Researcher: The target is a molybdate-transporting ATPase from Desulfovibrionales, possibly just one domain of it, and the binder is a 64-residue minibinder.

Target sequence: MTLDARICKTLPHFTLDVAMTCPCGHLTAVVGPSGAGKTTFIRCLAGLEQPDEGHVKLNGTVWCDTAAGTFMPVRCRQLGFVFQDYPLFPHLDVLGNVSFATGDKKQARELLARMGIAHLAAQRPSAVSGGEKQRVALCQALARRPRMLLLDEPFSALDVDTRRSLRQTMLELKNELDIPIVHVTHDLEEAAMLGDTVIAVNAGIPDEQWLGRNMPAPRRHTTAPAARSAACGASLRTAPVSL

Starting design: MSKEEIYEKVKKILEKHGEDELLKEFEKKFRKEPEKVADLLEESLKRAKEDLYIIQEVVDIFPD

The two are predicted to dock like this:
């Protein structure tokens, strides 16, 4: 399953114009300064916002194509979306939150165990930490068996040790999941650790020079260009990060 | 918040985003099980960054 997207949208101070592909089992990290259009980009991928021009296609299934007038609603896209301070259903325990959509408590327990939080299954959201809530949010998103996972600053509100732990969890999940993952973050070490491809967006467009300046890769050897499959006369620019 | 206040808040959000079909489904499911729908939404919407996504998740969970 491959994500193929181009999002063009006029914003108050610039025009967003970003294209990408992301194969199943790959994570594409999207980085850049605050206000660069990253949130608008991922919201358009999700179907939470309409682009002015472009497309979103998953393995040939058209989610959005502005030229054809096609727009699949977010609820029909079978995606998982995790963002900062994801709210859990407060009346349900952790197991209830993860199993609510499918009723599959066996799957929910397996997800909780994979996330290292099986011991929290009977707890209410008010009794778990912010990092534990984000692990539950990941479980809930995965329980729907999504075709794509979207992460918008999912760890930014957490302390350093908790972020490190969740990044390690995501690295392991990436290798287990057979879906495209798009991860928006301002944390360049997180992008370097998790990203099979890194896209830097500045003022709405890809900016490899911004990436080089802000990830001083020559001193850390982390900003090697990505190799991409050539598509029929179109190419996307990527910058893989060597660990 | 009362269930009526939650209903009006959700309606305003959905109208703001032009989500006419999701609004119809929300109203149908809210009418059928107003306390359950309101309870799931109340705390989640106080803190939600992506209110439209959360509303869609709640609507999709309920049958019919």
């Amino acid at each position: 399953m491959t994500l193929d997207a181009r999002i063009c949208k006029t914003l108050p101070h610039f025009t967003l114009d970003v294209a990408m592909t992301c194969p199943c089992g790959h994570l594409t990290a999207v980085v850049g300064p605050s206000g660069a259009g990253k949130t608008t980009f991922i919201r358009c991928l999700a179907g939470l916002e309409q682009p002015d021009e472009g497309h979103v296609k998953l393995n040939g299934t058209v989610w959005c194509d502005t030229a054809a007038g096609t727009f699949m609603p977010v609820r029909c896209r079978q995606l998982g979306f995790v963002f900062q301070d994801y709210p859990l259903f407060p009346h349900l325990d952790v197991l209830g939150n993860v199993s609510f959509a499918t009723g599959d408590k066996k799957q929910a327990r397996e997800l909780l165990a994979r996330m290292g939080i099986a011991h929290l299954a009977a707890q209410r959201p008010s009794a778990v930490s912010g990092g534990e809530k984000q692990r539950v949010a990941l479980c809930q998103a995965l329980a729907r068996r999504p075709r794509m996972l979207l992460l918008d600053e999912p760890f930014s509100a957490l302390d350093v040790d908790t972020r490190r732990s969740l990044r390690q969890t995501m690295l392991e999940l990436k290798n287990e999941l057979d879906i495209p993952i798009v991860h928006v973050t301002h944390d360049l070490e997180e992008a370097a650790m998790l990203g099979d491809t890194v896209i830097a967006v500045n003022a709405g467009i890809p900016d490899e020079q911004w990436l080089g300046r802000n990830m001083p890769a020559p001193r850390r050897h982390t900003t090697a260009p990505a190799a991409r499959s050539a598509a029929c006369g179109a190419s996307l620019r990527t910058a893989p990060v060597s660990l | 918040m009362s269930k009526e206040e939650i209903y009006e808040k959700v309606k305003k959000i959905l109208e703001k985003h032009g989500e006419d079909e999701l609004l119809k489904e929300f109203e149908k499911k809210f009418r059928k099980e107003p306390e359950k729908v309101a309870d799931l939404l109340e705390e989640s919407l106080k803190r939600a960054k992506e209110d439209l996504y959360i509303i869609q998740e709640v609507v999709d969970i309920f049958p019919d």

What is the site like?

Modeller: It spans loops, strands and helices of the target. Its aromatic residues include F81, F83, Y86, F89 and F100, alongside nonpolar L48, V74, P87 and P90 and positively charged R43, R75 and R144. All structures and binding outcomes here are computed rather than measured.

Researcher: Is E57N, in the binder's fourth helix, deleterious to binding?

Modeller: No, it is predicted to be about neutral. It removes a negative charge, but the binder has no reliable placement on the target before or after, so there are no contacts to compare. The starting sequence remains the working design.

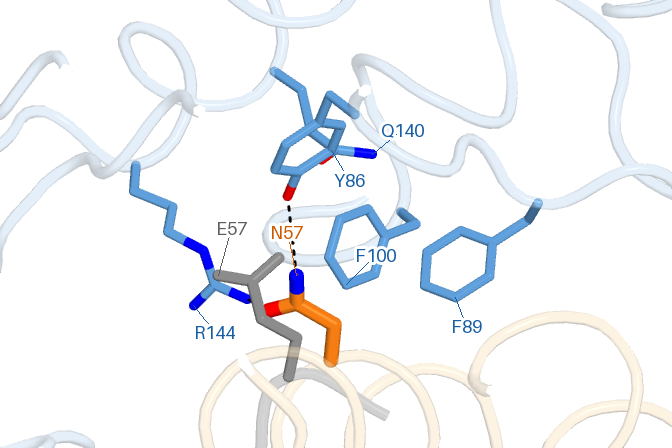
Binder substitution E57N, with the old side chain gray, the new one orange, and target residues including Y86, F100 and R144 blue. Dashes in these pictures mark polar contacts in a single prediction; a bond that most other predictions lack is treated as absent in the text.

Researcher: After Q56M, next door, does the binder attach better?

Modeller: Yes, it is predicted to attach better. With glutamine its placement is uncertain, whereas with methionine it takes up a defined position, with M56 against target V74 and R75. A flexible, nonpolar side chain probably suits the valine and the hydrocarbon stretch of the arginine. Q56M enters the working design.

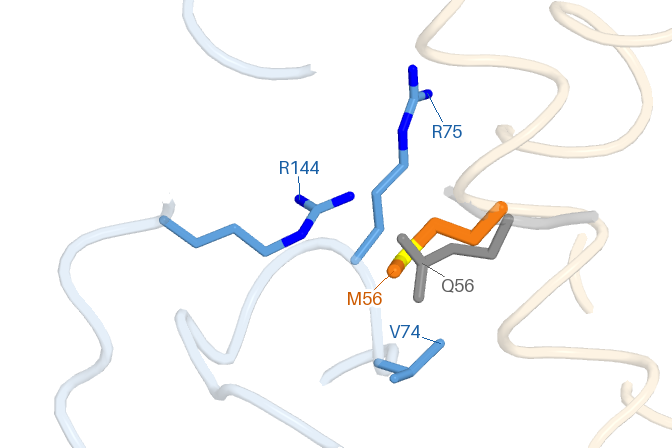
Binder substitution Q56M with target V74, R75 and R144.

Researcher: Where does I61L, further along that helix, land relative to the working design?

Modeller: Above it in the predictions, so it is kept. Both side chains lie against target F89 and F100, but leucine branches further from the backbone and may fit those rings better. Elsewhere, binder R47 gains contact with target P87, while binder E57 loses target F89.

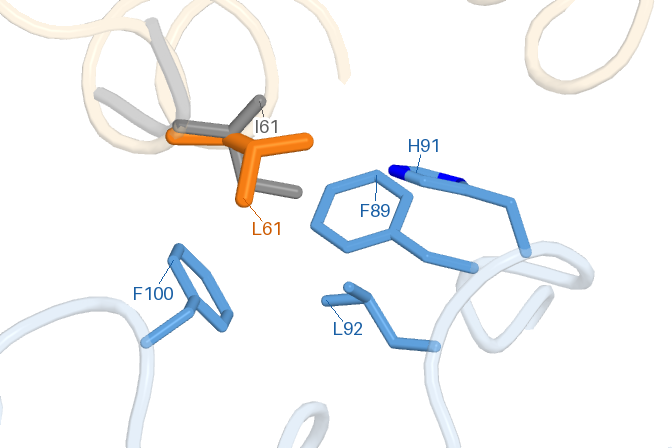
Binder substitution I61L with target F89, H91, L92 and F100.

Researcher: Describe the change in predicted affinity from M56P+D60S, both in the fourth helix.

Modeller: Predicted affinity falls sharply. In the working design, M56 meets target V74 and R75, and D60 forms salt bridges with target R75 and R144. The variant has no dependable binding position. Proline can disrupt a helix and serine lacks the charge for those bridges, so either or both could be responsible.

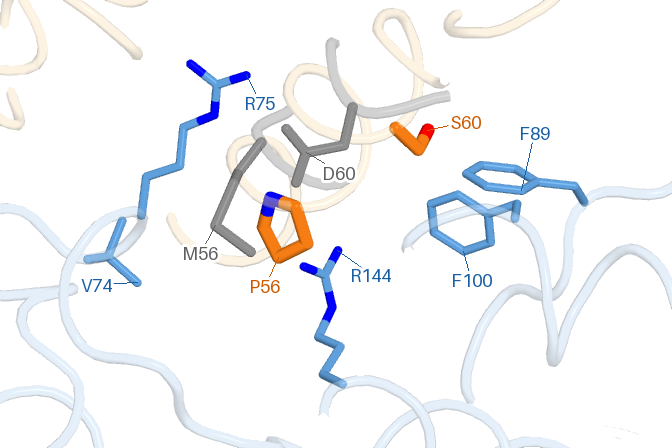
M56P+D60S laid onto the earlier design's pose, with target residues including V74, R75 and R144.

Researcher: Is A48D, in the loop before the binder's fourth helix, deleterious?

Modeller: Yes, it is predicted to be strongly deleterious. The alanine only grazes target P87, yet with aspartate the binder cannot be placed reliably. A charge beside that nonpolar ring may lose its surrounding water without gaining a partner.

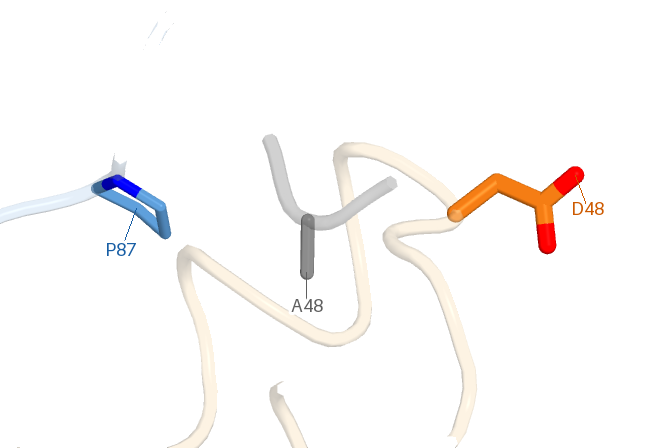
A48D laid onto the earlier design's pose, with target P87.

Researcher: Does the binder attach better after L40M+E57N?

Modeller: No, it is predicted to attach far less well. Binder L40, in the third helix, rests on target F89 and H91. Binder E57 hydrogen-bonds to target Y86 and Q140, lies against F100 and forms a salt bridge with R144. With both replaced, no clear arrangement emerges. Altered packing or the missing charge could contribute, but the pair does not separate them.

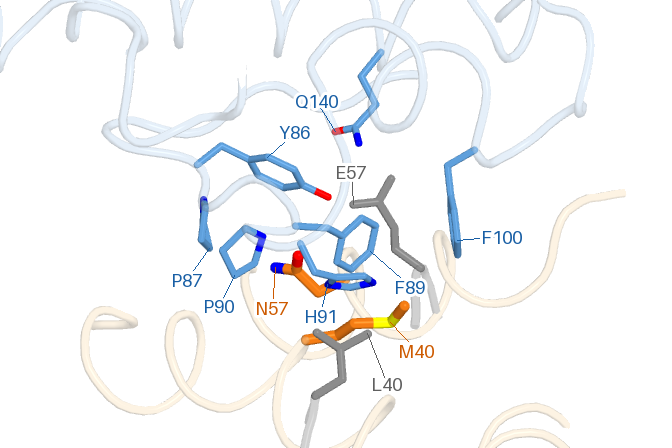
L40M+E57N with target residues including Y86, F89, H91 and Q140.

Researcher: Where does I54E, in the fourth helix, land against the working design?

Modeller: Far below it in predicted binding. The isoleucine sits against target F83 and P87, while the glutamate variant has no settled placement. That nonpolar patch probably offers little to compensate for burying a carboxylate.

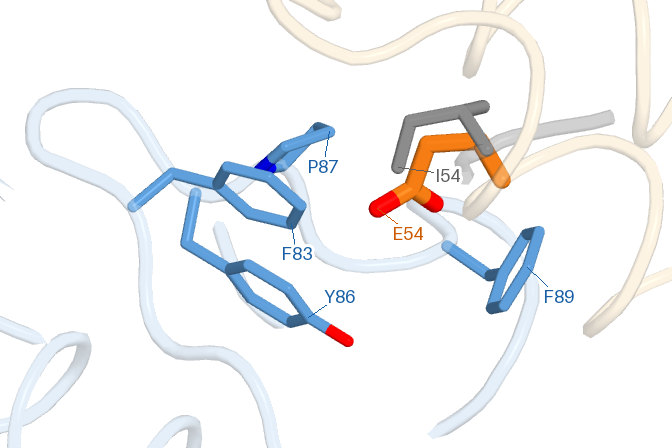
Binder substitution I54E with target F83, Y86, P87 and F89.

Researcher: How does predicted affinity change with L52Y, in the same helix?

Modeller: It falls steeply. Leucine touches target L48 and V74, whereas tyrosine keeps only L48. Other contacts rearrange: binder Y53 trades target Y86 for V74, for example, and binder E19 gains a salt bridge with target R75. The bulkier ring may disturb its neighbours' fit by more than the new contacts repay.

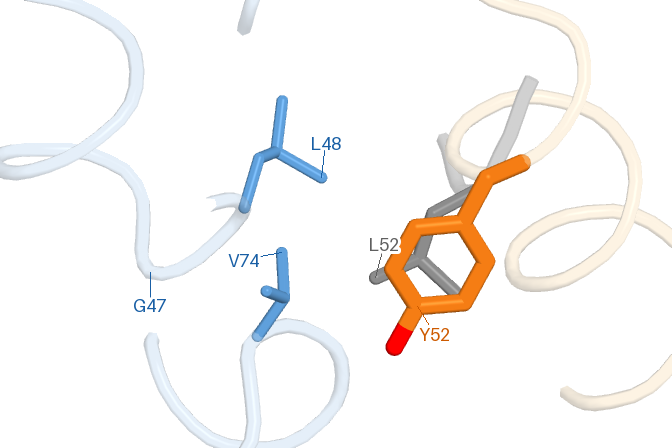
Binder substitution L52Y with target G47, L48 and V74.

Researcher: Is K29Y+K49R deleterious to binding?

Modeller: Yes, severely so in the prediction. Binder K29, in the second helix, sits near the like charge of target R75, and binder K49, in a loop, leans on target F83. Removing a repulsion while conserving the other charge looks mild, yet the variant's position becomes uncertain. The contacts do not explain this.

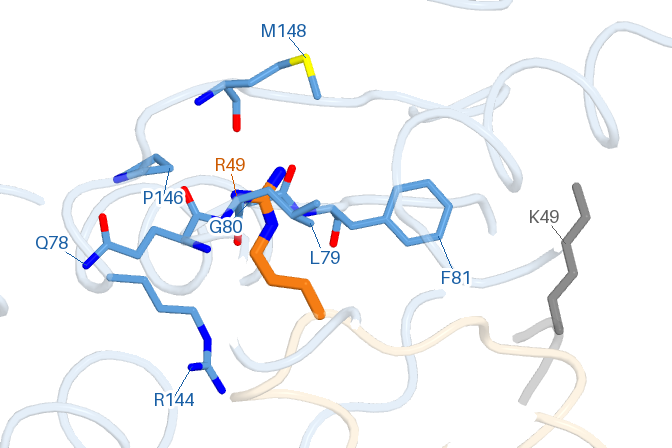
K49R from the paired variant, laid onto the earlier design's pose, with target residues including L79, F81 and R144.

Researcher: After L22F, in the second helix, does the binder attach better?

Modeller: No, it is expected to attach much less well. Either side chain meets target R75, but with phenylalanine, binder R47 loses target P87 and binder E57 loses its hydrogen bond to target Q140. The larger ring may nudge the interface out of register, even though binder K29 is no longer near target R75.

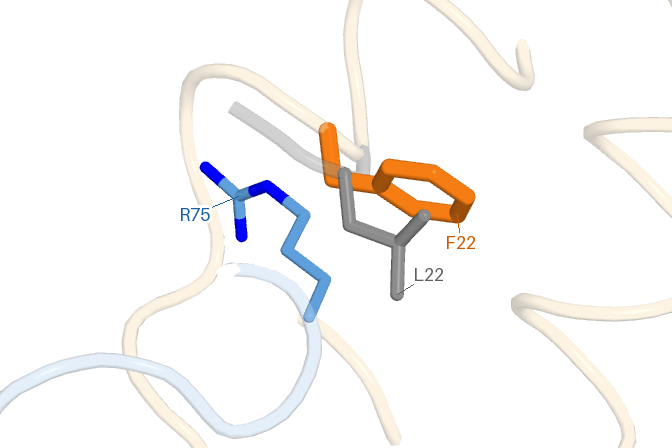
Binder substitution L22F with target R75.

Researcher: Where does S44L, in the third helix, land relative to the working design?

Modeller: Far above it in predicted binding. Serine only brushes target P87 and F89, while leucine nestles against both, and binder L40 now reaches target P90 too. Filling out this nonpolar contact seems to outweigh what binder L22, R47 and V58 lose with target R75, P87 and F89, respectively. S44L is carried forward.

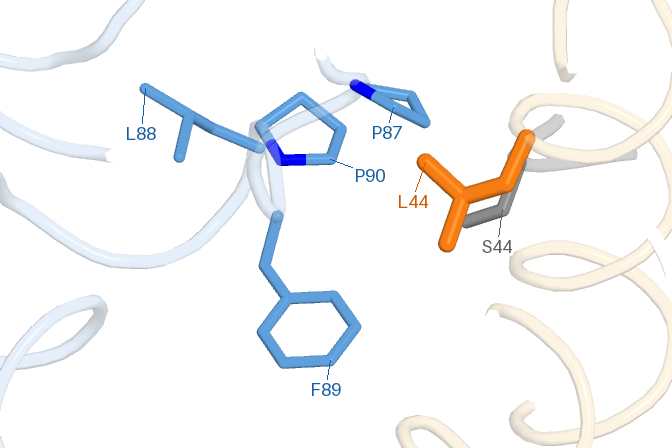
Binder substitution S44L with target P87, L88, F89 and P90.

Researcher: Describe the change in predicted affinity from M56E.

Modeller: Predicted affinity falls a long way. Glutamate still lies along target R75 and hydrogen-bonds to its backbone, and binder K49 gains a salt bridge with target D152. But methionine's contact with target V74 is gone, and the glutamate forms no salt bridge with the arginine. Since glutamine also fares worse than methionine, nonpolar packing seems to matter most here.

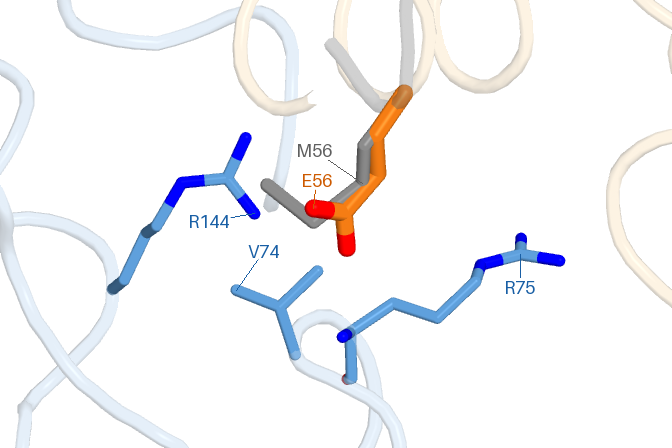
Binder substitution M56E with target V74, R75 and R144.

Researcher: Is L40M+L52F deleterious?

Modeller: Yes, the predicted loss is large. Binder L40 covers target F89, P90 and H91, but methionine just skims F89. Binder F52 keeps target L48 and V74 and adds F81 and F83, yet the whole binder shifts. Despite some new contacts elsewhere, its L44 loses target F89, and its E50 loses packing against target R43 and L48. A loosened hold around target F89 may be the cost, though neither substitution can be blamed alone.

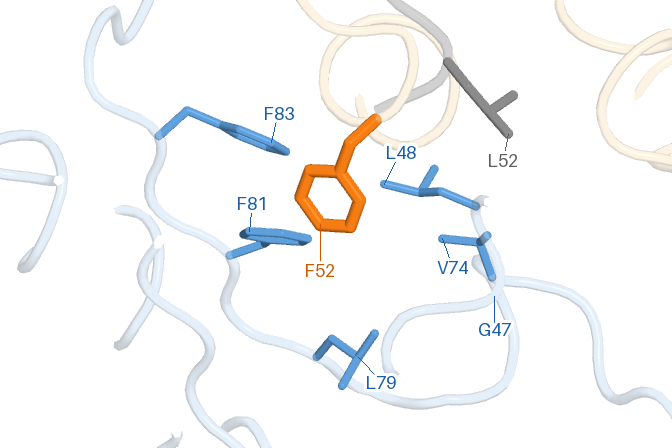
L52F from the paired variant, with target residues including L48, V74, F81 and F83.

Researcher: Does the binder attach better after A48S+E57N?

Modeller: Yes, it is predicted to attach better, and both join the working design. Serine makes fuller contact with target P87 than alanine does, and binder R47 regains that proline. Asparagine keeps the contacts with target Y86 and F100, gives up Q140, and replaces the R144 salt bridge with a hydrogen bond. Binder E50 loses target L48, and binder I54 loses target F83. A closer fit around the proline may help, but the credit belongs to the pair.

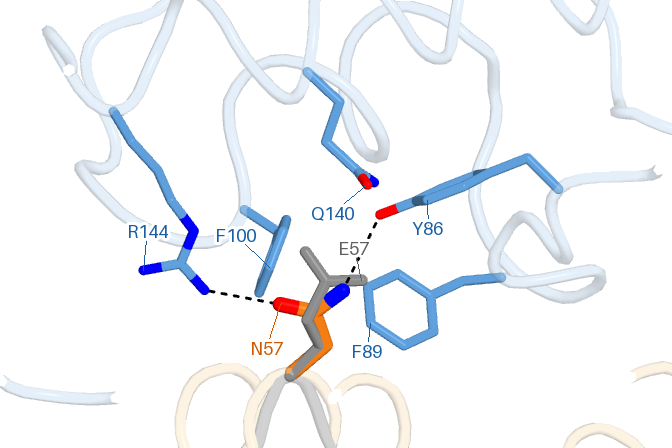
E57N from the paired variant, with target residues including Y86, F100, Q140 and R144.

Researcher: Where does Y53M, in the fourth helix, land against the working design?

Modeller: Far below it in the predictions. The tyrosine lies against target L48, F81 and Y86 and hydrogen-bonds to the F81 backbone. Methionine has neither the ring nor the hydroxyl, which may be why the variant finds no convincing position.

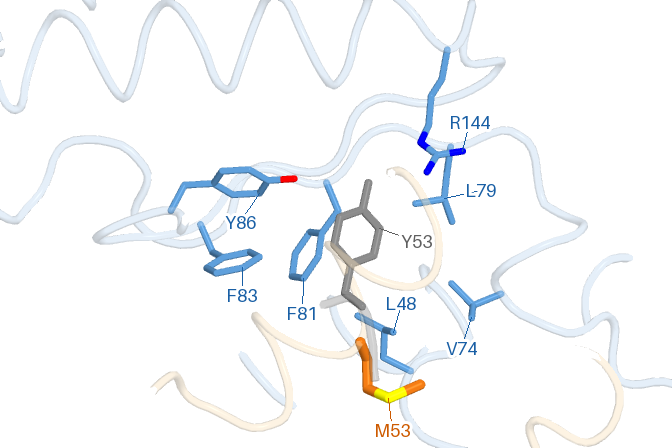
Y53M laid onto the earlier design's pose, with target residues including L48, F81 and Y86.

Researcher: Which design is best overall?

Modeller: The one carrying S44L+A48S+Q56M+E57N+I61L. It is predicted to bind far better than the start, with a confidently modelled interface.

Final sequence: MSKEEIYEKVKKILEKHGEDELLKEFEKKFRKEPEKVADLLEELLKRSKEDLYIIMNVVDLFPD

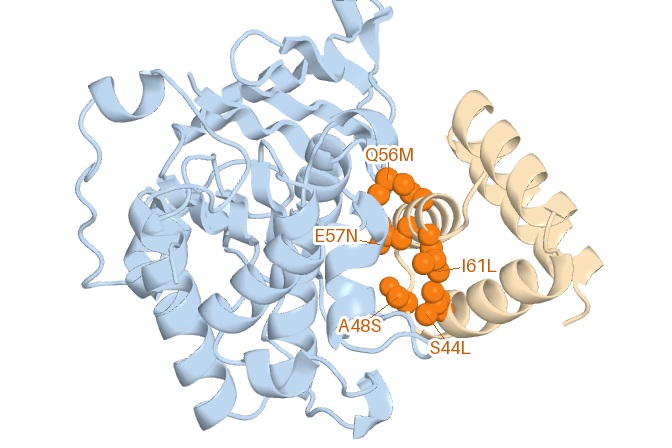
The whole final complex, with the target pale blue, the binder pale orange, and side chains that differ from the start as orange spheres.

Researcher: What does this target want from a binder?

Modeller: The predictions favor leucines at binder positions 40, 44 and 61 around target F89, with nonpolar I54 and a small, uncharged residue at binder position 48 against target P87. They favor binder L52 and M56 over target V74, and binder Y53 offering both a ring and a hydrogen bond to target F81. Among the polar contacts in the best model, binder D60 pairs with target R75 and R144, binder E50 pairs with target R43, and binder N57 hydrogen-bonds to target Y86 and R144 without needing a charge.

On the binder, the predictions disfavor acidic side chains at 48, 54 and 56, phenylalanine at 22, tyrosine at 52 and methionine at 53. Methionine at 40, phenylalanine at 52, proline at 56, serine at 60 and K29Y+K49R also look risky, though that evidence comes only from paired substitutions.